User: The target is a HIT domain-containing protein from the Terrabacteria group, and the binder is a nanobody.

Target sequence: MFSSQPFDMDAYEKRSKGPCFICEMLAGNPDYHHHLIYEDQTTVAFLNTYPTVYGYVLVAPREHREQATGDFTLEDYLVLQRLIYQISEALRQVLPTERVYILTLGSQQANRHVHWHIVPLPPGVPYEQQQTAVLDISRGMLSIADEEMAVLAQTIRQAMDPHAAPHSGGMLG

Starting nanobody: QLQLVESGGGLVQAGGSMRLSCAASRNVDYEFMGWHRQAPGKQRELVAKILKLIIIYADSVKGRFTISRDNTKNTVYLQMNSLKVEDTAVYYCAAENQLTLRFYWGQGTQVTVSS

This is the structural model for those sequences.
């Protein structure tokens, strides 16, 4: 079971003044644990711990970089964009999705490590509320049990695997 | 406004099987549909829920229960195999809307597993 709850701005502000949350996560700091969906030597995808919608994914370079696009070669940027595409398509398979919002926003302090927000807007949100439902964390966030987050991450990961067992890939009509 | 109607409960011997059904009064394609249960003196707990490819089971029922849904009939099913006395509870169908923060509940159906 999960529900939405008010966003705790004080807790968020305190964490944002700490160390880089992505670097701490990758270092194995348990206070920054996230459920990983994908990782390789240069990129990582993981579930947001402050999700406004179910299936809210973050994608980042493993190396601490701060500027899109200023801290990337074109080739490094395109590698990361390929992962973003793969995550987006997996989300569309896994969840009812009207559209996928893809954005990166500048931030300060612990959030300066550049990352992309990959957010699957569910169907049925009134037109005038669609962007605020995704972007405005002050309207609330979902409280999702850790075990559900693990299943969600695993399901997205499985949907990304183009070599999934022939039994799953061959049955689409 | 959403109404959920359960069917399929009753008395079953331990080791037996039972199938619960829940029909929704409108399209629920975009909501988690699932089952919660409440045993006497205990809190209501999740049993299983499903939304598209996401399927969540409580640890206590994994491998024994299977949830599925038929969106053309707005119906969710719970197949319960290898039933145990501790599965005895009132089973509630639930629909969970992630953006309106609403839960919709059925009236509940009693499942009693005798030893």
């Amino acid at each position: 079971m999960f529900s939405s709850q008010p966003f705790d701005m004080d807790a968020y502000e305190k964490r944002s003044k700490g160390p880089c949350f992505i670097c701490e996560m990758l270092a194995g700091n348990p206070d920054y644990h996230h459920h990983l969906i994908y990782e390789d030597q240069t990129t990582v995808a993981f579930l947001n711990t402050y999700p406004t919608v179910y299936g809210y994914v973050l994608v980042a370079p493993r190396e601490h970089r701060e500027q899109a696009t200023g801290d990337f070669t074109l080739e490094d940027y395109l590698v990361l964009q390929r992962l973003i595409y793969q995550i987006s398509e997996a989300l569309r398979q896994v969840l009812p999705t009207e559209r996928v919002y893809i954005l990166t926003l500048g931030s300060q302090q612990a959030n300066r490590h550049v990352h992309w927000h990959i957010v699957p807007l569910p169907p049925g949100v009134p037109y005038e509320q669609q962007q605020t439902a995704v972007l405005d964390i002050s309207r609330g966030m979902l409280s999702i049990a850790d075990e559900e987050m693990a299943v969600l991450a695993q399901t997205i990961r499985q949907a990304m695997d183009p070599h999934a067992a022939p039994h799953s890939g061959g049955m689409l009509g | 406004q959403l109404q959920l109607v359960e069917s399929g409960g009753g008395l079953v011997q331990a080791g037996g099987s039972m199938r619960l059904s829940c029909a929704a009064s409108r399209n629920v394609d975009y909501e988690f549909m699932g089952w919660h249960r409440q045993a006497p003196g205990k809190q209501r707990e999740l049993v299983a829920k499903i939304l598209k490819l996401i399927i969540i089971y409580a640890d206590s029922v994994k491998g024994r229960f299977t949830i599925s849904r038929d969106n053309t009939k707005n119906t969710v099913y719970l197949q319960m195999n290898s039933l145990k006395v501790e599965d005895t509870a009132v089973y509630y169908c639930a629909a969970e809307n992630q953006l309106t923060l609403r839960f919709y509940w059925g009236q509940g159906t009693q499942v009693t597993v005798s030893s």

Where do they meet?

Expert: The site includes the target's N-terminus from M1 to S4, Y54, a helix end and loop from R92 to P96, the loop around P122, and a helix bearing E148, V151, L152 and T155. Numbering is sequential along each chain and follows no antibody scheme. Every structure and every verdict on binding here comes from prediction, not measurement.

User: Binder L51 in CDR2 rests against target P96. What does L51->P do?

Expert: This variant is predicted to bind more weakly, so the parent sequence, meaning the best design so far, remains the starting one. The proline only grazes target L95 and P96, and the nanobody shifts, its H36 and F103 losing touch with target M1. Proline's short reach and restricted backbone probably disturb how CDR2 sits.

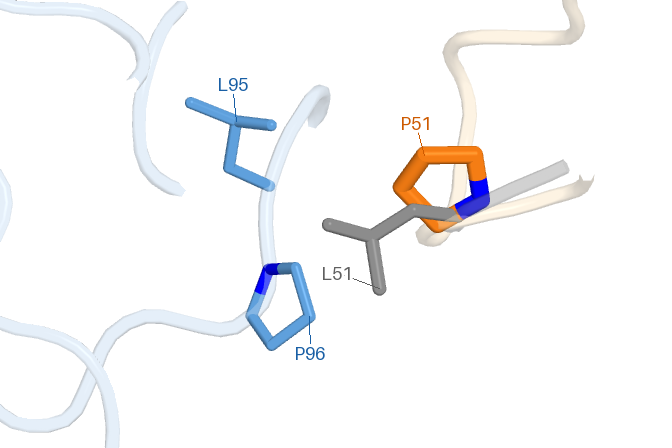
L51->P near target L95 and P96, with the old side chain gray, the new one orange and target residues blue. The close-ups each come from a single predicted structure, whose polar contacts are dashed; some don't hold up in repeat predictions, and the text doesn't count them.

User: Binder Y30 in CDR1 lies against target P96 and P123. How does Y30->F fare?

Expert: The replacement is predicted to be neutral and is not kept. Phenylalanine meets the same two prolines, which suggests that the tyrosine hydroxyl adds little. Elsewhere, binder D59 comes near the like-charged target E147, and binder H36 leaves target M1.

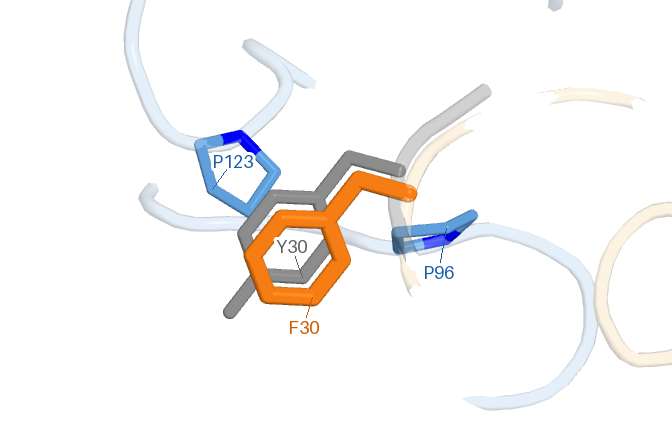
Y30->F beside target P96 and P123.

User: In CDR3, binder E96 touches target F2 and hydrogen bonds to its backbone, while binder F103 touches target M1. What about E96->Q + F103->E?

Expert: This variant ranks higher and becomes the parent sequence. Binder Q96 keeps the backbone hydrogen bond and now contacts target M1, as does binder E103. Binder L99 also trades target P122 for A133. A neutral amide may be easier to bury beside nonpolar residues than a carboxylate, but the replacements come together, so neither can take the credit.

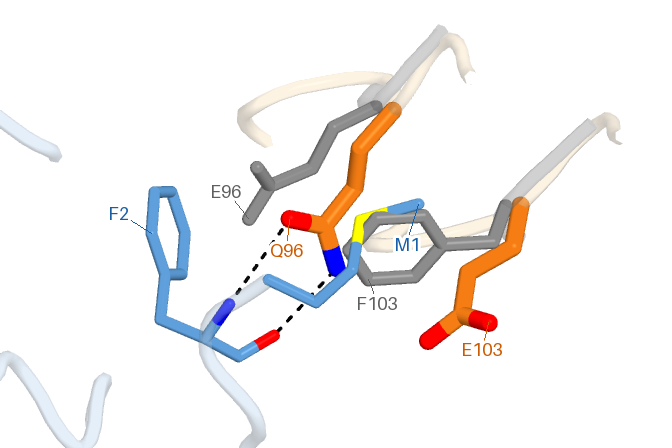
E96->Q + F103->E with target M1 and F2.

User: In CDR2, binder I54 sits against target V94, L152 and T155, and binder I56 against target E148 and V151. What follows from I54->Q + I56->R?

Expert: The pair is predicted to weaken binding greatly and is dropped. Binder Q54 hydrogen bonds to target Y54 and T155 and touches V151 and L152, while binder R56 forms a salt bridge with target E148. The new polar bonds probably fail to repay the loss of two hydrophobic side chains, since polar groups must shed water to enter an interface.

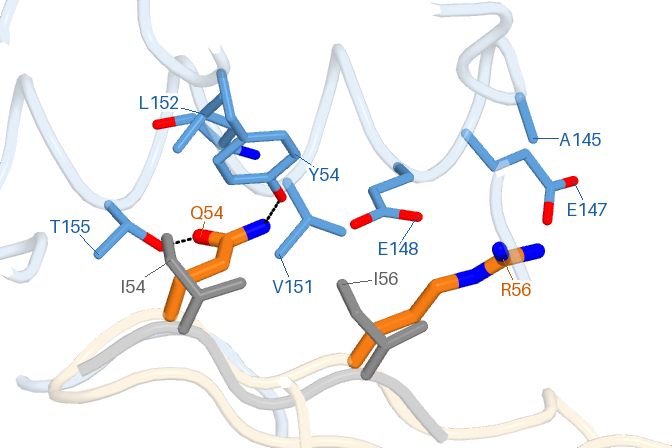
I54->Q + I56->R among target Y54, E148, V151, L152 and T155.

User: Binder L99 in CDR3 contacts target V125 and A133. What happens with L99->W?

Expert: The variant is predicted to bind more tightly and is the new parent sequence. Tryptophan retains both contacts and reaches target Q129, V134 and R139, with a hydrogen bond to Q129 and another from its backbone to R139. The large indole ring likely covers surface that leucine cannot span.

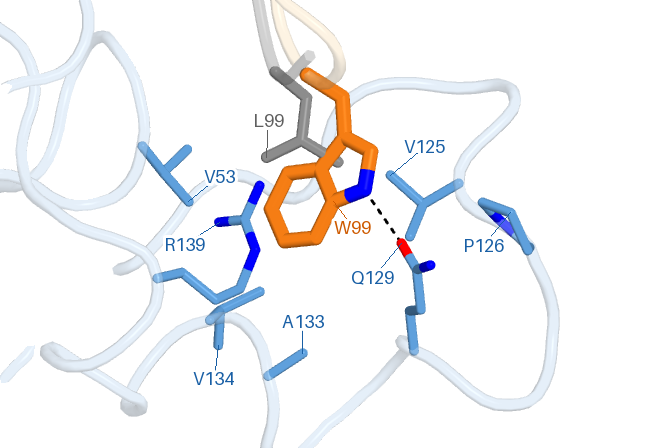
L99->W with target V125, Q129, A133, V134 and R139.

User: Binder W99 now occupies that patch from target V125 to R139, and binder L51 still touches target P96. How does L51->K + W99->Y compare?

Expert: It ranks far lower, and the parent sequence stands. The complex cannot be modelled with confidence, so there are no new contacts to interpret. Placing a charge at a nonpolar contact could be costly, as could shrinking the aromatic ring, but their effects cannot be separated.

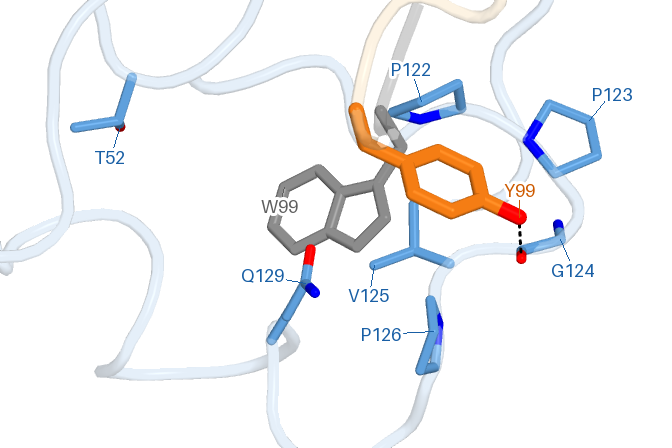
W99->Y with target P122, V125, P126 and Q129.

User: Binder L101 in CDR3 meets target S3, S4 and L142. What does L101->V change?

Expert: Predicted binding is about the same, and leucine stays. Valine touches target F2 and S3 instead. A smaller hydrophobic side chain seems able to find comparable packing along the target's N-terminus.

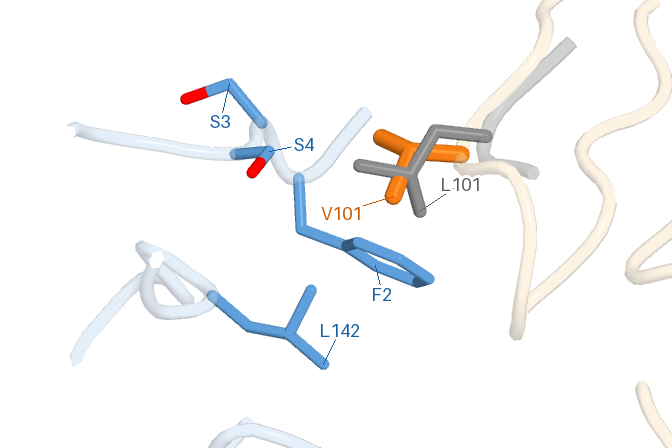
L101->V near target F2, S3, S4 and L142.

User: Binder K52 in CDR2 hydrogen bonds to the backbone of target R92 and Q93 and lies along Q93 to P96. Binder W99 covers the patch around target A133. What about K52->N + W99->L?

Expert: The combination is computed to be unfavorable and is not carried forward. Binder N52 hydrogen bonds to the backbone of target Q93 and V94 and still lies along V94 to P96. Binder L99 touches only target P122 and A133, without the tryptophan's hydrogen bonds. Leucine already ranks below tryptophan here, so that reversal may explain the decline, leaving the asparagine's effect uncertain.

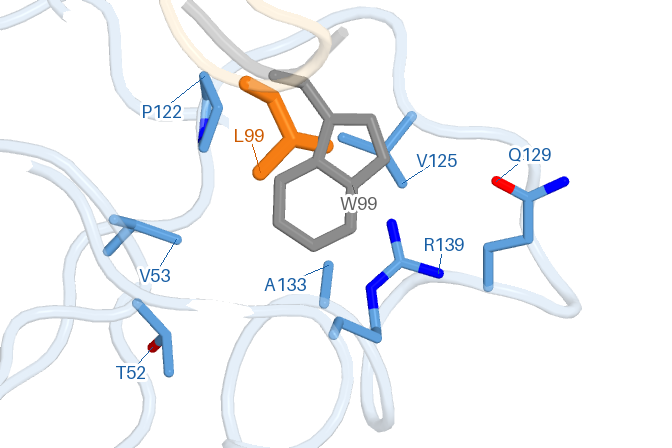
W99->L with target P122, V125, Q129, A133 and R139.

User: Binder Y30 contacts target P96 and P123, whereas binder I55 in CDR2 only brushes target V151. How does Y30->T + I55->A rank?

Expert: It ranks about level with the parent sequence, which is retained. Threonine reaches both target prolines, alanine remains at the margin, and binder L51 gains a contact with target Y54. An aromatic ring therefore appears unnecessary at binder position 30.

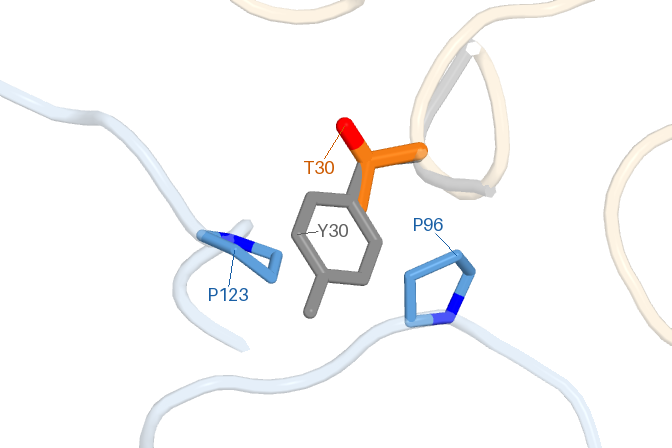
Y30->T beside target P96 and P123.

User: Binder K52 bonds to the target backbone at R92 and Q93, and binder I56 rests on target E148 and V151. What is the result of K52->L + I56->R?

Expert: This variant is predicted to bind much more weakly and is set aside. Binder L52 still contacts target V94, L95 and P96, but its side chain cannot hydrogen bond. Binder R56 gains a salt bridge to target E148 and loses V151. Either loss could matter. Both variants with this arginine rank far lower, which casts suspicion on it without isolating it.

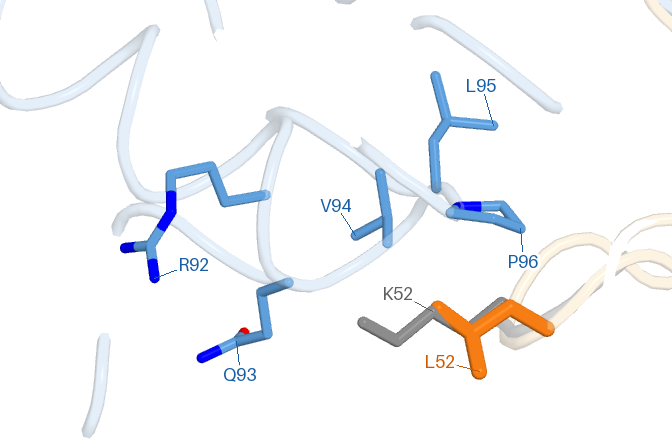
K52->L along target R92 to P96.

User: Binder I54 nestles among target V94, L152 and T155, while binder A95 in CDR3 hardly reaches target M1. What does I54->R + A95->W do?

Expert: The pair is predicted to be strongly deleterious, so the parent sequence is unchanged. No reliable arrangement of the complex emerges, and contacts cannot explain the result. Arginine may suit the largely nonpolar patch poorly, or tryptophan may crowd the base of CDR3.

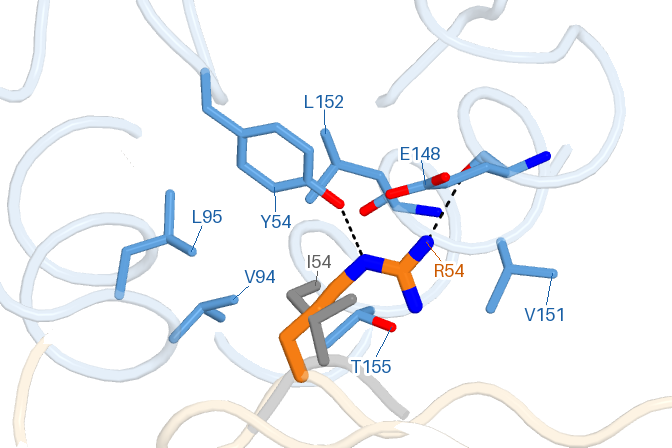
I54->R with target Y54, V94, V151, L152 and T155.

User: With binder I54 on that same patch and binder Q98 in CDR3 touching target P122, how does I54->L + Q98->P fare?

Expert: It is computed to be favorable, and both replacements enter the parent sequence. Binder L54 keeps target L152 and T155 and exchanges V94 for target Y54 and V151. Binder P98 makes only glancing contact with target F2 and Y54. Leucine may fit the helix face better while staying hydrophobic, and proline may stiffen CDR3, but their separate contributions are unknown.

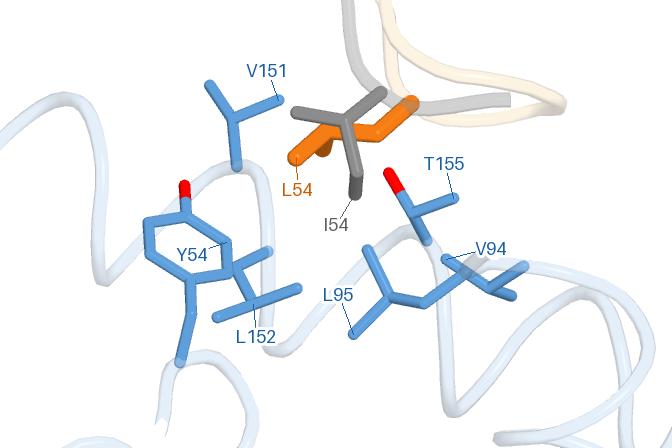
I54->L among target Y54, V94, V151, L152 and T155.

User: Binder L101 now contacts target F2, S3, S4 and L142, and binder E103 contacts target M1. What about L101->G + E103->F?

Expert: This pair is predicted to weaken binding and is not kept. Glycine scarcely reaches target F2, phenylalanine scarcely reaches target M1, and binder W105 loses its contact with M1. Binder W99 also trades target A133 for V53 and V134. Removing the leucine side chain plausibly leaves a gap and loosens the loop, though losing the glutamate may contribute.

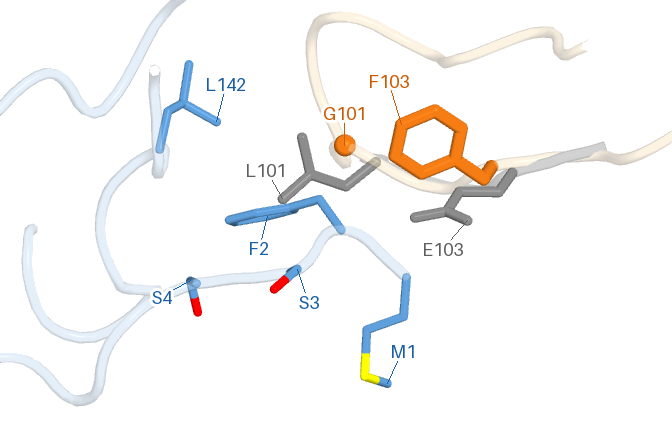
L101->G + E103->F with target M1 to S4 and L142.

User: In the current parent sequence, binder W99 touches target P122, V125, A133 and R139, and its backbone hydrogen bonds to R139. What does W99->L do alone?

Expert: The variant ranks lower, so tryptophan stays. Leucine holds target P122 and V125 but loses A133 and R139, including the hydrogen bond. This agrees with the opposite replacement earlier and supports the inference that tryptophan's reach matters.

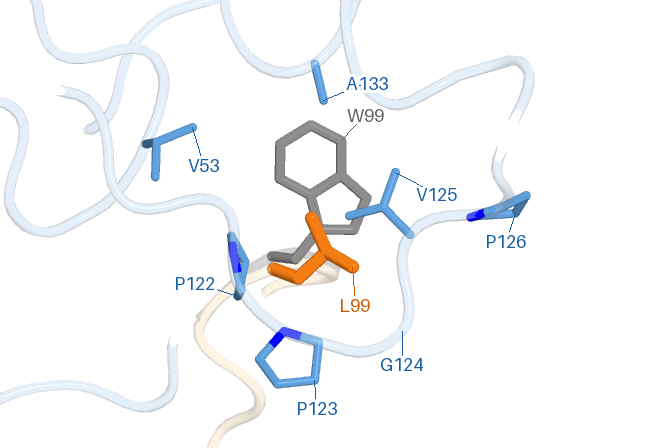
W99->L near target P122, V125 and A133.

User: Binder D29 in CDR1 only skims target P96. What is the effect of D29->T?

Expert: It is predicted to be neutral, and aspartate is retained. Threonine is just as peripheral, so the charge at this position probably matters little to the interface.

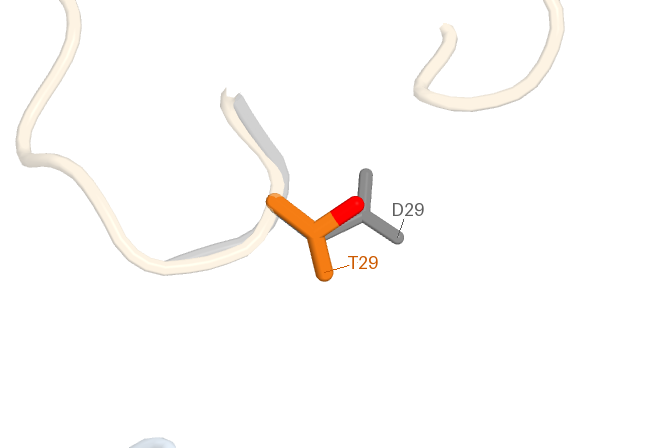
D29->T, with no target residue close enough to be drawn.

User: Binder A95 has only marginal contact with target M1. How does A95->G compare?

Expert: The ranking is essentially unchanged, and the parent sequence keeps alanine. Glycine likewise hardly meets target M1, suggesting that the methyl group contributes little.

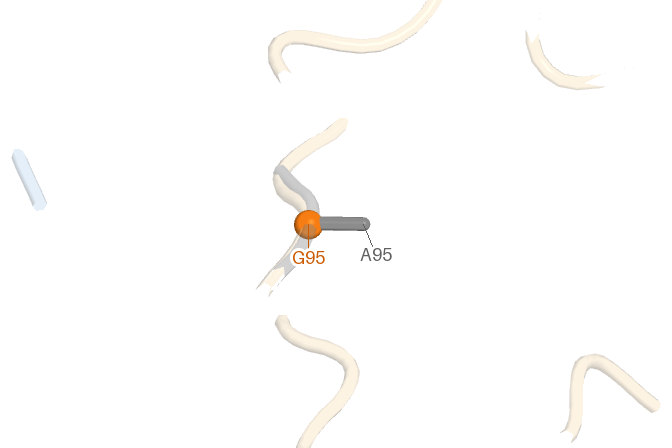
A95->G, with no target residue near enough to appear.

User: Which design is best overall?

Expert: It carries I54->L + E96->Q + Q98->P + L99->W + F103->E. It ranks far higher than the starting nanobody, and its interface is predicted with confidence.

Final sequence: QLQLVESGGGLVQAGGSMRLSCAASRNVDYEFMGWHRQAPGKQRELVAKILKLLIIYADSVKGRFTISRDNTKNTVYLQMNSLKVEDTAVYYCAAQNPWTLREYWGQGTQVTVSS

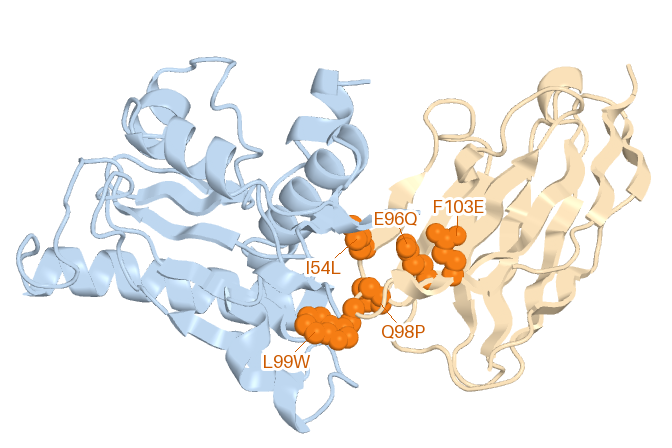
The whole final complex, with the target pale blue, the binder pale orange and side chains that differ from the start as orange spheres.

User: What does this target want from a binder?

Expert: The predictions most clearly favor tryptophan over leucine at binder position 99, where it spans target P122, V125, A133 and R139. At the target's N-terminus, they favor binder Q96 and E103 as a pair, along with a hydrophobic side chain at 101, either leucine or valine.

In CDR2, they favor nonpolar residues against the target helix around V151: binder L54, which arrives together with P98, and binder I56. The best design also keeps binder L51 on target P96 and binder K52 hydrogen bonded to the backbone of target R92. Other modelled contacts go untested: binder F32 on target F2 and Y54, binder K49 in a salt bridge with target E148, and binder L53 bonded backbone to backbone with target V94. Binder positions 29, 30, 55 and 95 tolerate the similar or smaller side chains tried.

The predictions disfavor proline at binder position 51. With less certainty, because these replacements come in pairs, they also disfavor lysine at 51, leucine at 52, glutamine or arginine at 54, arginine at 56, tryptophan at 95, tyrosine at 99 and glycine at 101. In these variants, new hydrogen bonds and salt bridges are not predicted to make up for giving up hydrophobic side chains on the target helix.